Q: Which surface of the target, a SpoIIAA-like protein from Ekhidna, does this nanobody cover?

Target: MQGLYTEIHNEKEIVVIDYSIVPHELEFDLMKYSLEYITKYERTSALVLEIISRVKLKQEILDYFPQYFDEIKGHVKRWGSVGFGKLIFKEMIDTKLITPRPGENRNIDWFETKEEALEFLIQDYQ

Starting nanobody: ELQLVESGGGLVQAGGSLTVSCAASGFTLSKYVMGWSRQAPGKERELVAAIASNGSTSYADTVKGRFTISRDNAKNTLYLQMNSLKPEDTAMYYCAKLDFTPRGLRFYWGQGTQVTVSG

In silico complex, binder last:
Amino acid sequence: MQGLYTEIHNEKEIVVIDYSIVPHELEFDLMKYSLEYITKYERTSALVLEIISRVKLKQEILDYFPQYFDEIKGHVKRWGSVGFGKLIFKEMIDTKLITPRPGENRNIDWFETKEEALEFLIQDYQ
Amino acid sequence: ELQLVESGGGLVQAGGSLTVSCAASGFTLSKYVMGWSRQAPGKERELVAAIASNGSTSYADTVKGRFTISRDNAKNTLYLQMNSLKPEDTAMYYCAKLDFTPRGLRFYWGQGTQVTVSG
């Protein structure tokens, strides 16, 4: 589906969810498709880059988000978001709607640039 | 009972300034993420500015540097100061309360105030 593709960075496969290249009316379809795609990954294996051009204001998308996150999180190693929405993302963490792993094992974060997000996604640590 | 009442809209010349206000009742405004959205005819509503409970602010690229969101906690009132207005800023402006629930993020809106930028 348009808006979901993969890139290789530092020999690692990155799943890209790019909302900036799809029409507003397809945002929910892309969100649902990304869930189907990423849940085929092994537990804690997917590296995901999400590119956001705006805050999603359609209520059906907002109502779906808790289910979406709950179903997808078990498959994700790291998730990095870029674009407009940092304040909303931070509030989701502060209210514990999203609970990132702490410290250097942090698995979900928001970034100002794609380059910063990619550095986060491809990092190796044990 | 929760209410959001916008006011202060009007007609303004391009390059001009205008401040819109939102009086909140039924909840303490400073405990929530508050925002301003706008909707132009034939377009989808877009969030243009937000202010977190801790006072941090965020803006859409289309208004960054021109718009300032602020609040007066004693009056339980939200403001949007709009400078360097352009015809493309013409829209109905809505005050927004963001509520984080177990079912997701919800937006509550007022009835809006019209801003029209001519020229």

A: It covers a patch of helices and loops that mixes hydrophobic and charged side chains. The structures and all changes in binding are computed, not measured. Residues are numbered sequentially along each chain, without an antibody scheme.

Q: In the nanobody's CDR3, Leu105 rests against target Leu62. What does Leu105Tyr do?

A: The modelled interaction gets weaker than in the starting design. No reliable pose emerges, but the bulkier, more polar tyrosine may fit this hydrophobic spot poorly.

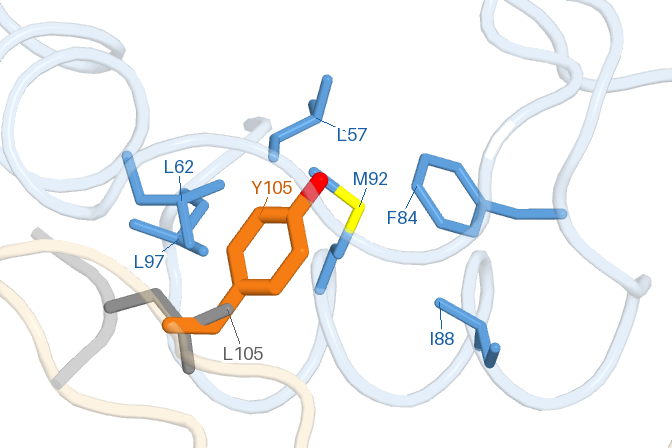
Leu105Tyr near target Leu62, Ile88 and Met92, with the old side chain gray, the new one orange and target residues blue. In every panel, a dashed line is a polar contact in that particular model; only those that persist from model to model count as bonds in the text.

Q: Asn54 in CDR2 has no steady target contact. What about Asn54Arg?

A: Predicted binding stays about the same. Arginine forms a salt bridge with target Asp94, perhaps too exposed to water to add much, and is not kept.

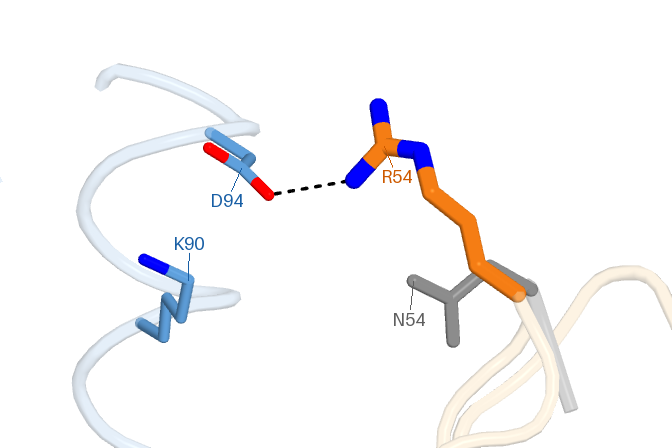
Asn54Arg with target Lys90 and Asp94.

Q: Ser58, also in CDR2, lies against target Leu87. How does Ser58Arg fare?

A: It weakens the modelled interaction. The nanobody's placement becomes uncertain, so a poor match for a long, positive side chain is only an inference.

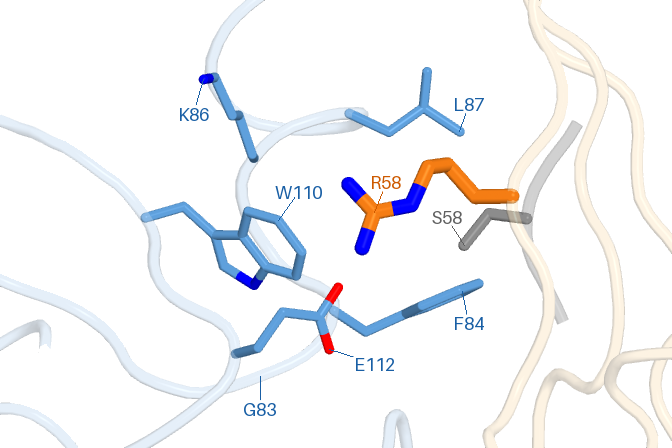
Ser58Arg with target Phe84, Lys86 and Leu87.

Q: Ala52 in that loop also touches target Leu87. And Ala52Val?

A: Weaker binding is predicted. The variant has no dependable pose, possibly because there is little room for a branched side chain.

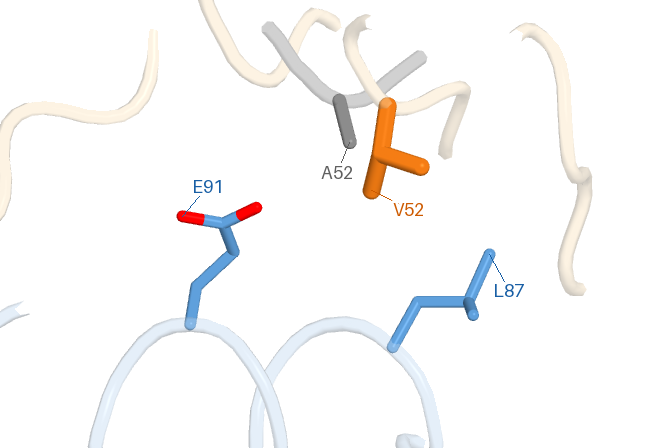
Ala52Val beside target Leu87 and Glu91.

Q: Arg103 in CDR3 only grazes target Asp63 and Pro66. What follows from Arg103Trp?

A: The modelled interaction weakens, with no clear binding arrangement. Losing a positive charge near the target's Asp63 may matter.

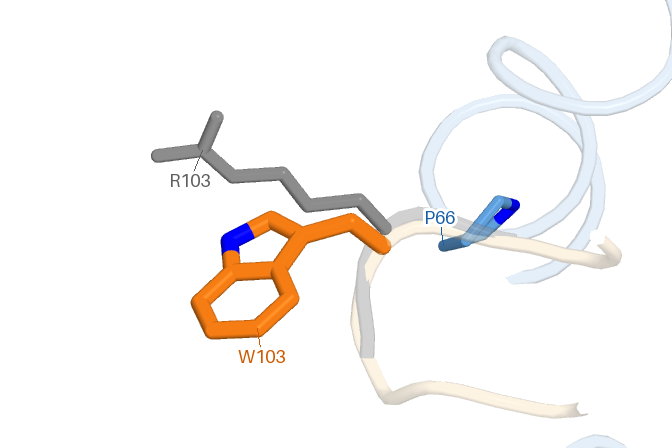
Arg103Trp beside target Pro66.

Q: And replacing that same lightly touching arginine with something smaller, Arg103Ile?

A: This too is predicted to bind more weakly than the start. Its pose is unresolved, but the result suggests that tryptophan's bulk is not the whole explanation.

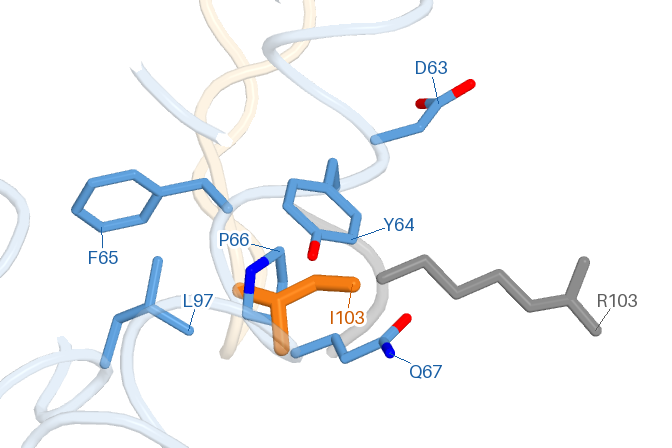
Arg103Ile laid onto the earlier design's pose, with target residues including Asp63 and Pro66.

Q: Ser53 in CDR2 has no consistent partner on the target. What does Ser53Ile change?

A: The modelled interaction is essentially unchanged. Isoleucine just brushes target Glu91, whose charge it cannot complement, and the serine stays.

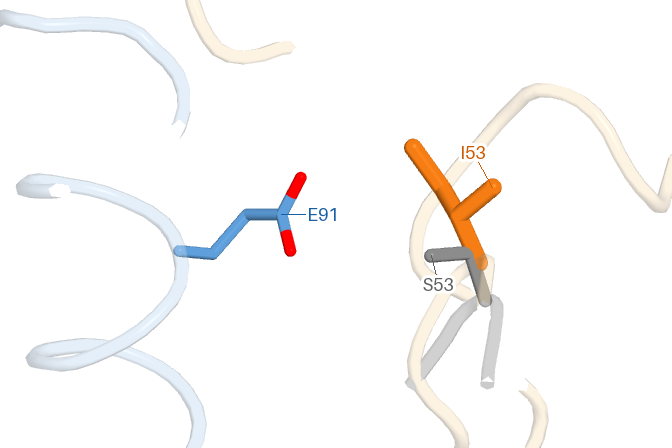
Ser53Ile beside target Glu91.

Q: Back at Ala52, against target Leu87, what happens with Ala52Tyr?

A: Computed binding is weaker, and the pose is uncertain. Together with valine, this suggests a space suited to a small residue.

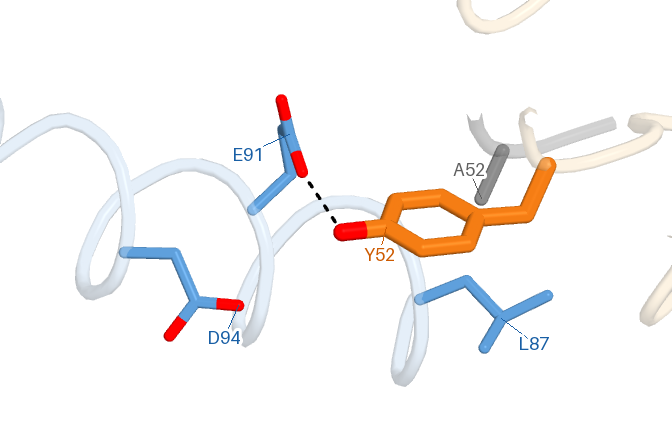
Ala52Tyr with target Leu87, Glu91 and Asp94.

Q: Thr101 in CDR3 makes glancing contact with target Leu97. How about Thr101Ala?

A: Predicted strength holds roughly level. Alanine has no steady contact, so the threonine's touch probably contributes little. The substitution is not carried forward.

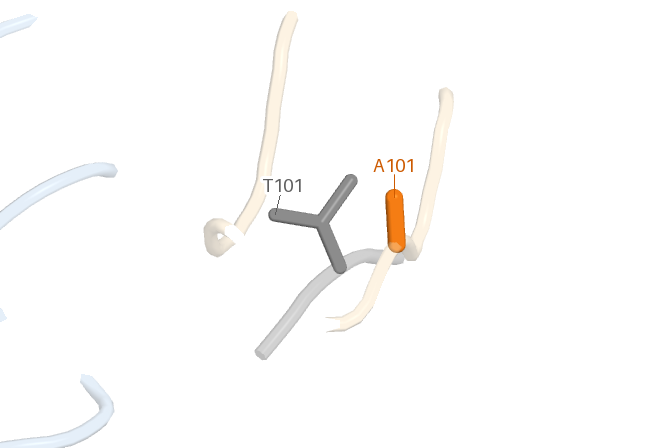
Thr101Ala, with no target residue close enough to be drawn.

Q: Thr57 in CDR2 skims target Leu87. What does Thr57Ile do?

A: It makes no real difference to the modelled interaction. Isoleucine skims the same leucine, apparently burying little extra surface. The start remains the best design so far.

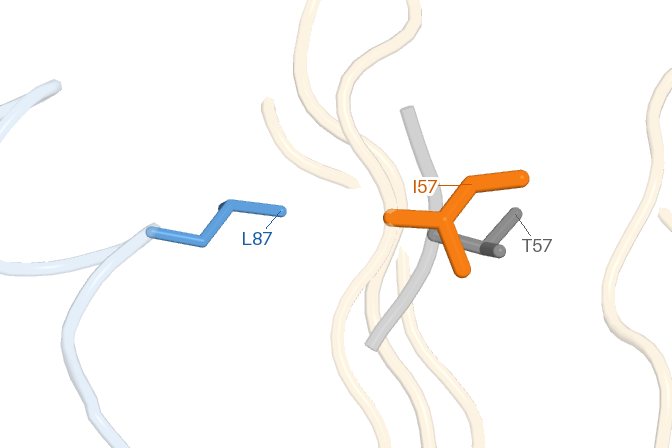
Thr57Ile beside target Leu87.

Q: What about Arg103Leu, at the arginine bordering target Asp63 and Pro66?

A: The modelled interaction gets weaker, without a trustworthy pose. Tryptophan, isoleucine and leucine all trade charge for hydrophobic surface, which may be the cost, though arginine's sparse contacts do not settle it.

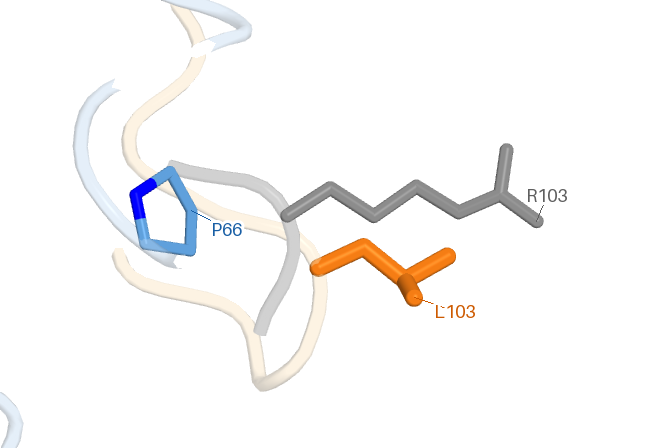
Arg103Leu beside target Pro66.

Q: Leu98 in CDR3 only just reaches target Ile88. How does Leu98Phe fare?

A: The modelled interaction gets much stronger. Phenylalanine sits against that isoleucine, and its larger ring probably fills hydrophobic space that leucine leaves open. This variant becomes the best design so far.

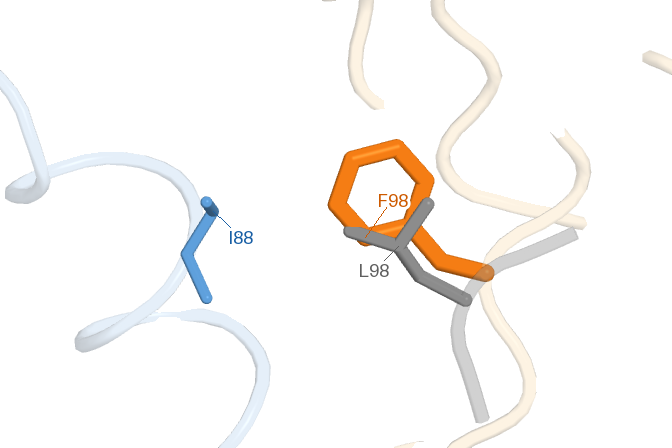
Leu98Phe beside target Ile88.

Q: In that design, Leu105 touches target Met92 and makes a backbone hydrogen bond to target Gln59. What does Leu105Phe do?

A: Predicted binding is far weaker, and no reliable pose is found. Phenylalanine lacks tyrosine's hydroxyl, so the ring's size or shape is the likelier problem for both. Leucine stays.

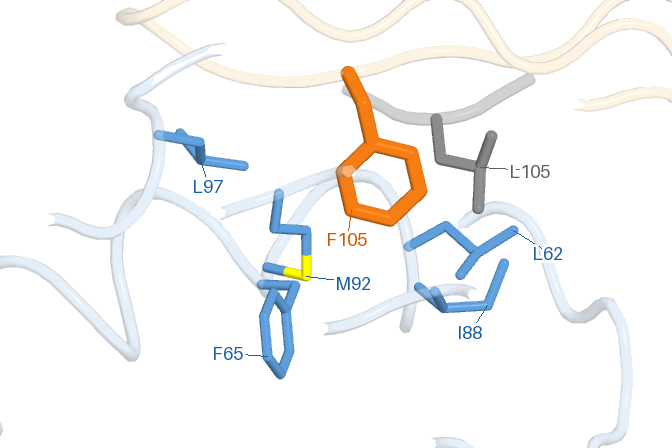
Leu105Phe with target Leu62, Phe65 and Met92.

Q: With Phe98 in place, Ser58 lies against target Phe84 and Leu87. What about Ser58Glu?

A: It greatly strengthens the modelled interaction. Glutamate nestles along the target from Phe84 to Leu87 and hydrogen-bonds to the backbone of Gly85, Lys86 and Leu87. Here a loop enters a helix, where free backbone NH groups typically welcome a negative carboxylate. That could also explain the result with arginine, which cannot accept those bonds. Glu58 joins Phe98 in the best design so far.

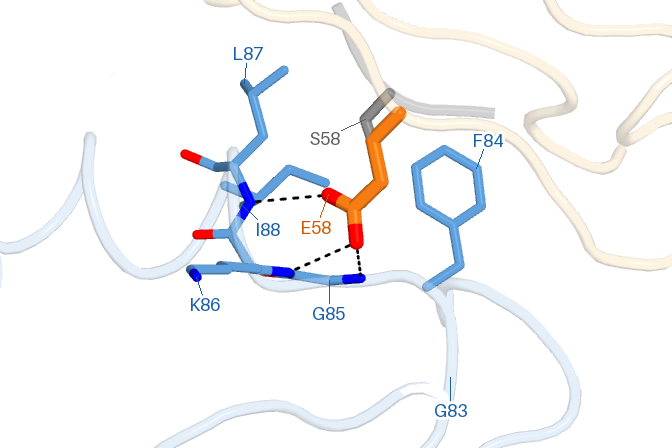
Ser58Glu along target Gly83 to Ile88.

Q: Ser53 still lacks a steady contact. What happens with Ser53Lys?

A: The modelled interaction gets stronger. Lysine lies against target Glu91 and forms a salt bridge with it, probably supplying the charge pairing that isoleucine could not, although that variant has a different background. Elsewhere, nanobody Glu44 gains contact with target His24, while nanobody Val33 loses contact with target Leu87. Lys53 is kept.

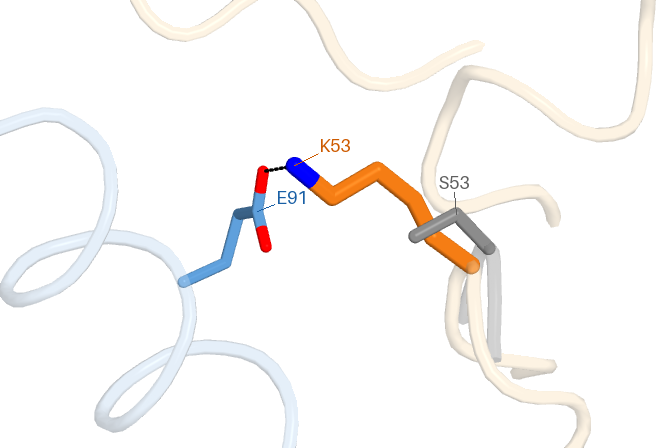
Ser53Lys beside target Glu91.

Q: Glu58 contacts target Phe84 through Leu87 and bonds to the backbone there. What does Glu58Trp do?

A: A much weaker interaction is predicted. Tryptophan touches only target Phe84, and losing the hydrogen bonds is the likely main cost. Other contacts shift too: nanobody Ala50 and Ala60 leave target Phe84, and nanobody Lys64 loses its salt bridge to target Glu112. Nanobody Trp109 meets target Leu57, while nanobody Glu44 pairs with target Lys58 but approaches the like charge of target Glu25. Glu58 stays.

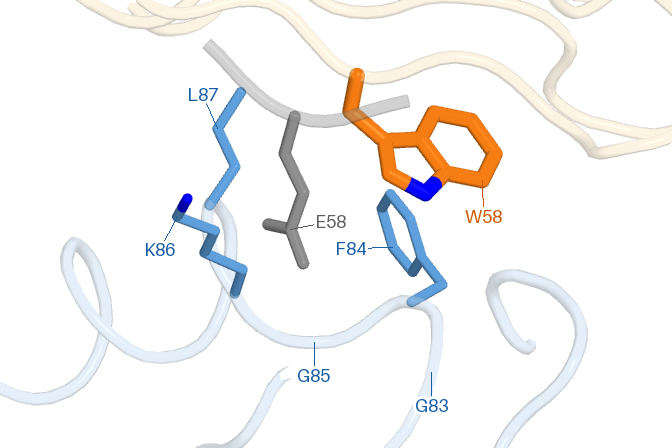
Glu58Trp along target Gly83 to Leu87.

Q: Which design comes out best overall?

A: The one carrying Leu98Phe, Ser58Glu and Ser53Lys. Its modelled interaction is far stronger than the start's, and its interface is confidently predicted.

Its sequence: ELQLVESGGGLVQAGGSLTVSCAASGFTLSKYVMGWSRQAPGKERELVAAIAKNGSTEYADTVKGRFTISRDNAKNTLYLQMNSLKPEDTAMYYCAKFDFTPRGLRFYWGQGTQVTVSG

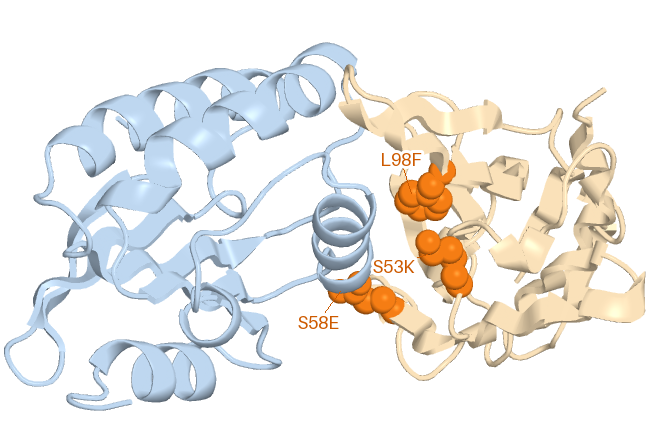
The whole final complex, with the target pale blue, the nanobody pale orange and side chains that differ from the start as orange spheres.

Q: What does this target want from a binder?

A: The predictions favor a closely fitted hydrophobic center. Nanobody Phe98 and Phe100 cover target Ile88, Phe100 and Leu105 meet target Met92, and Phe107 lies on target Leu57 and Leu62. The nanobody's Leu47, Ala50 and Ala60 gather around target Phe84.

Around that center they favor matched polar groups: glutamate at binder position 58 for the target backbone from Gly85 to Leu87, and lysine at 53 for target Glu91. Nanobody Arg106, Glu44 and Lys64 also pair with target Asp63, Arg54 and Glu112, respectively, though no variant tests them.

They favor keeping the binder's Ala52 small and argue against aromatic rings at 105, hydrophobic replacements for Arg103, and arginine or tryptophan at 58. A new salt bridge alone, as at position 54, need not strengthen predicted binding.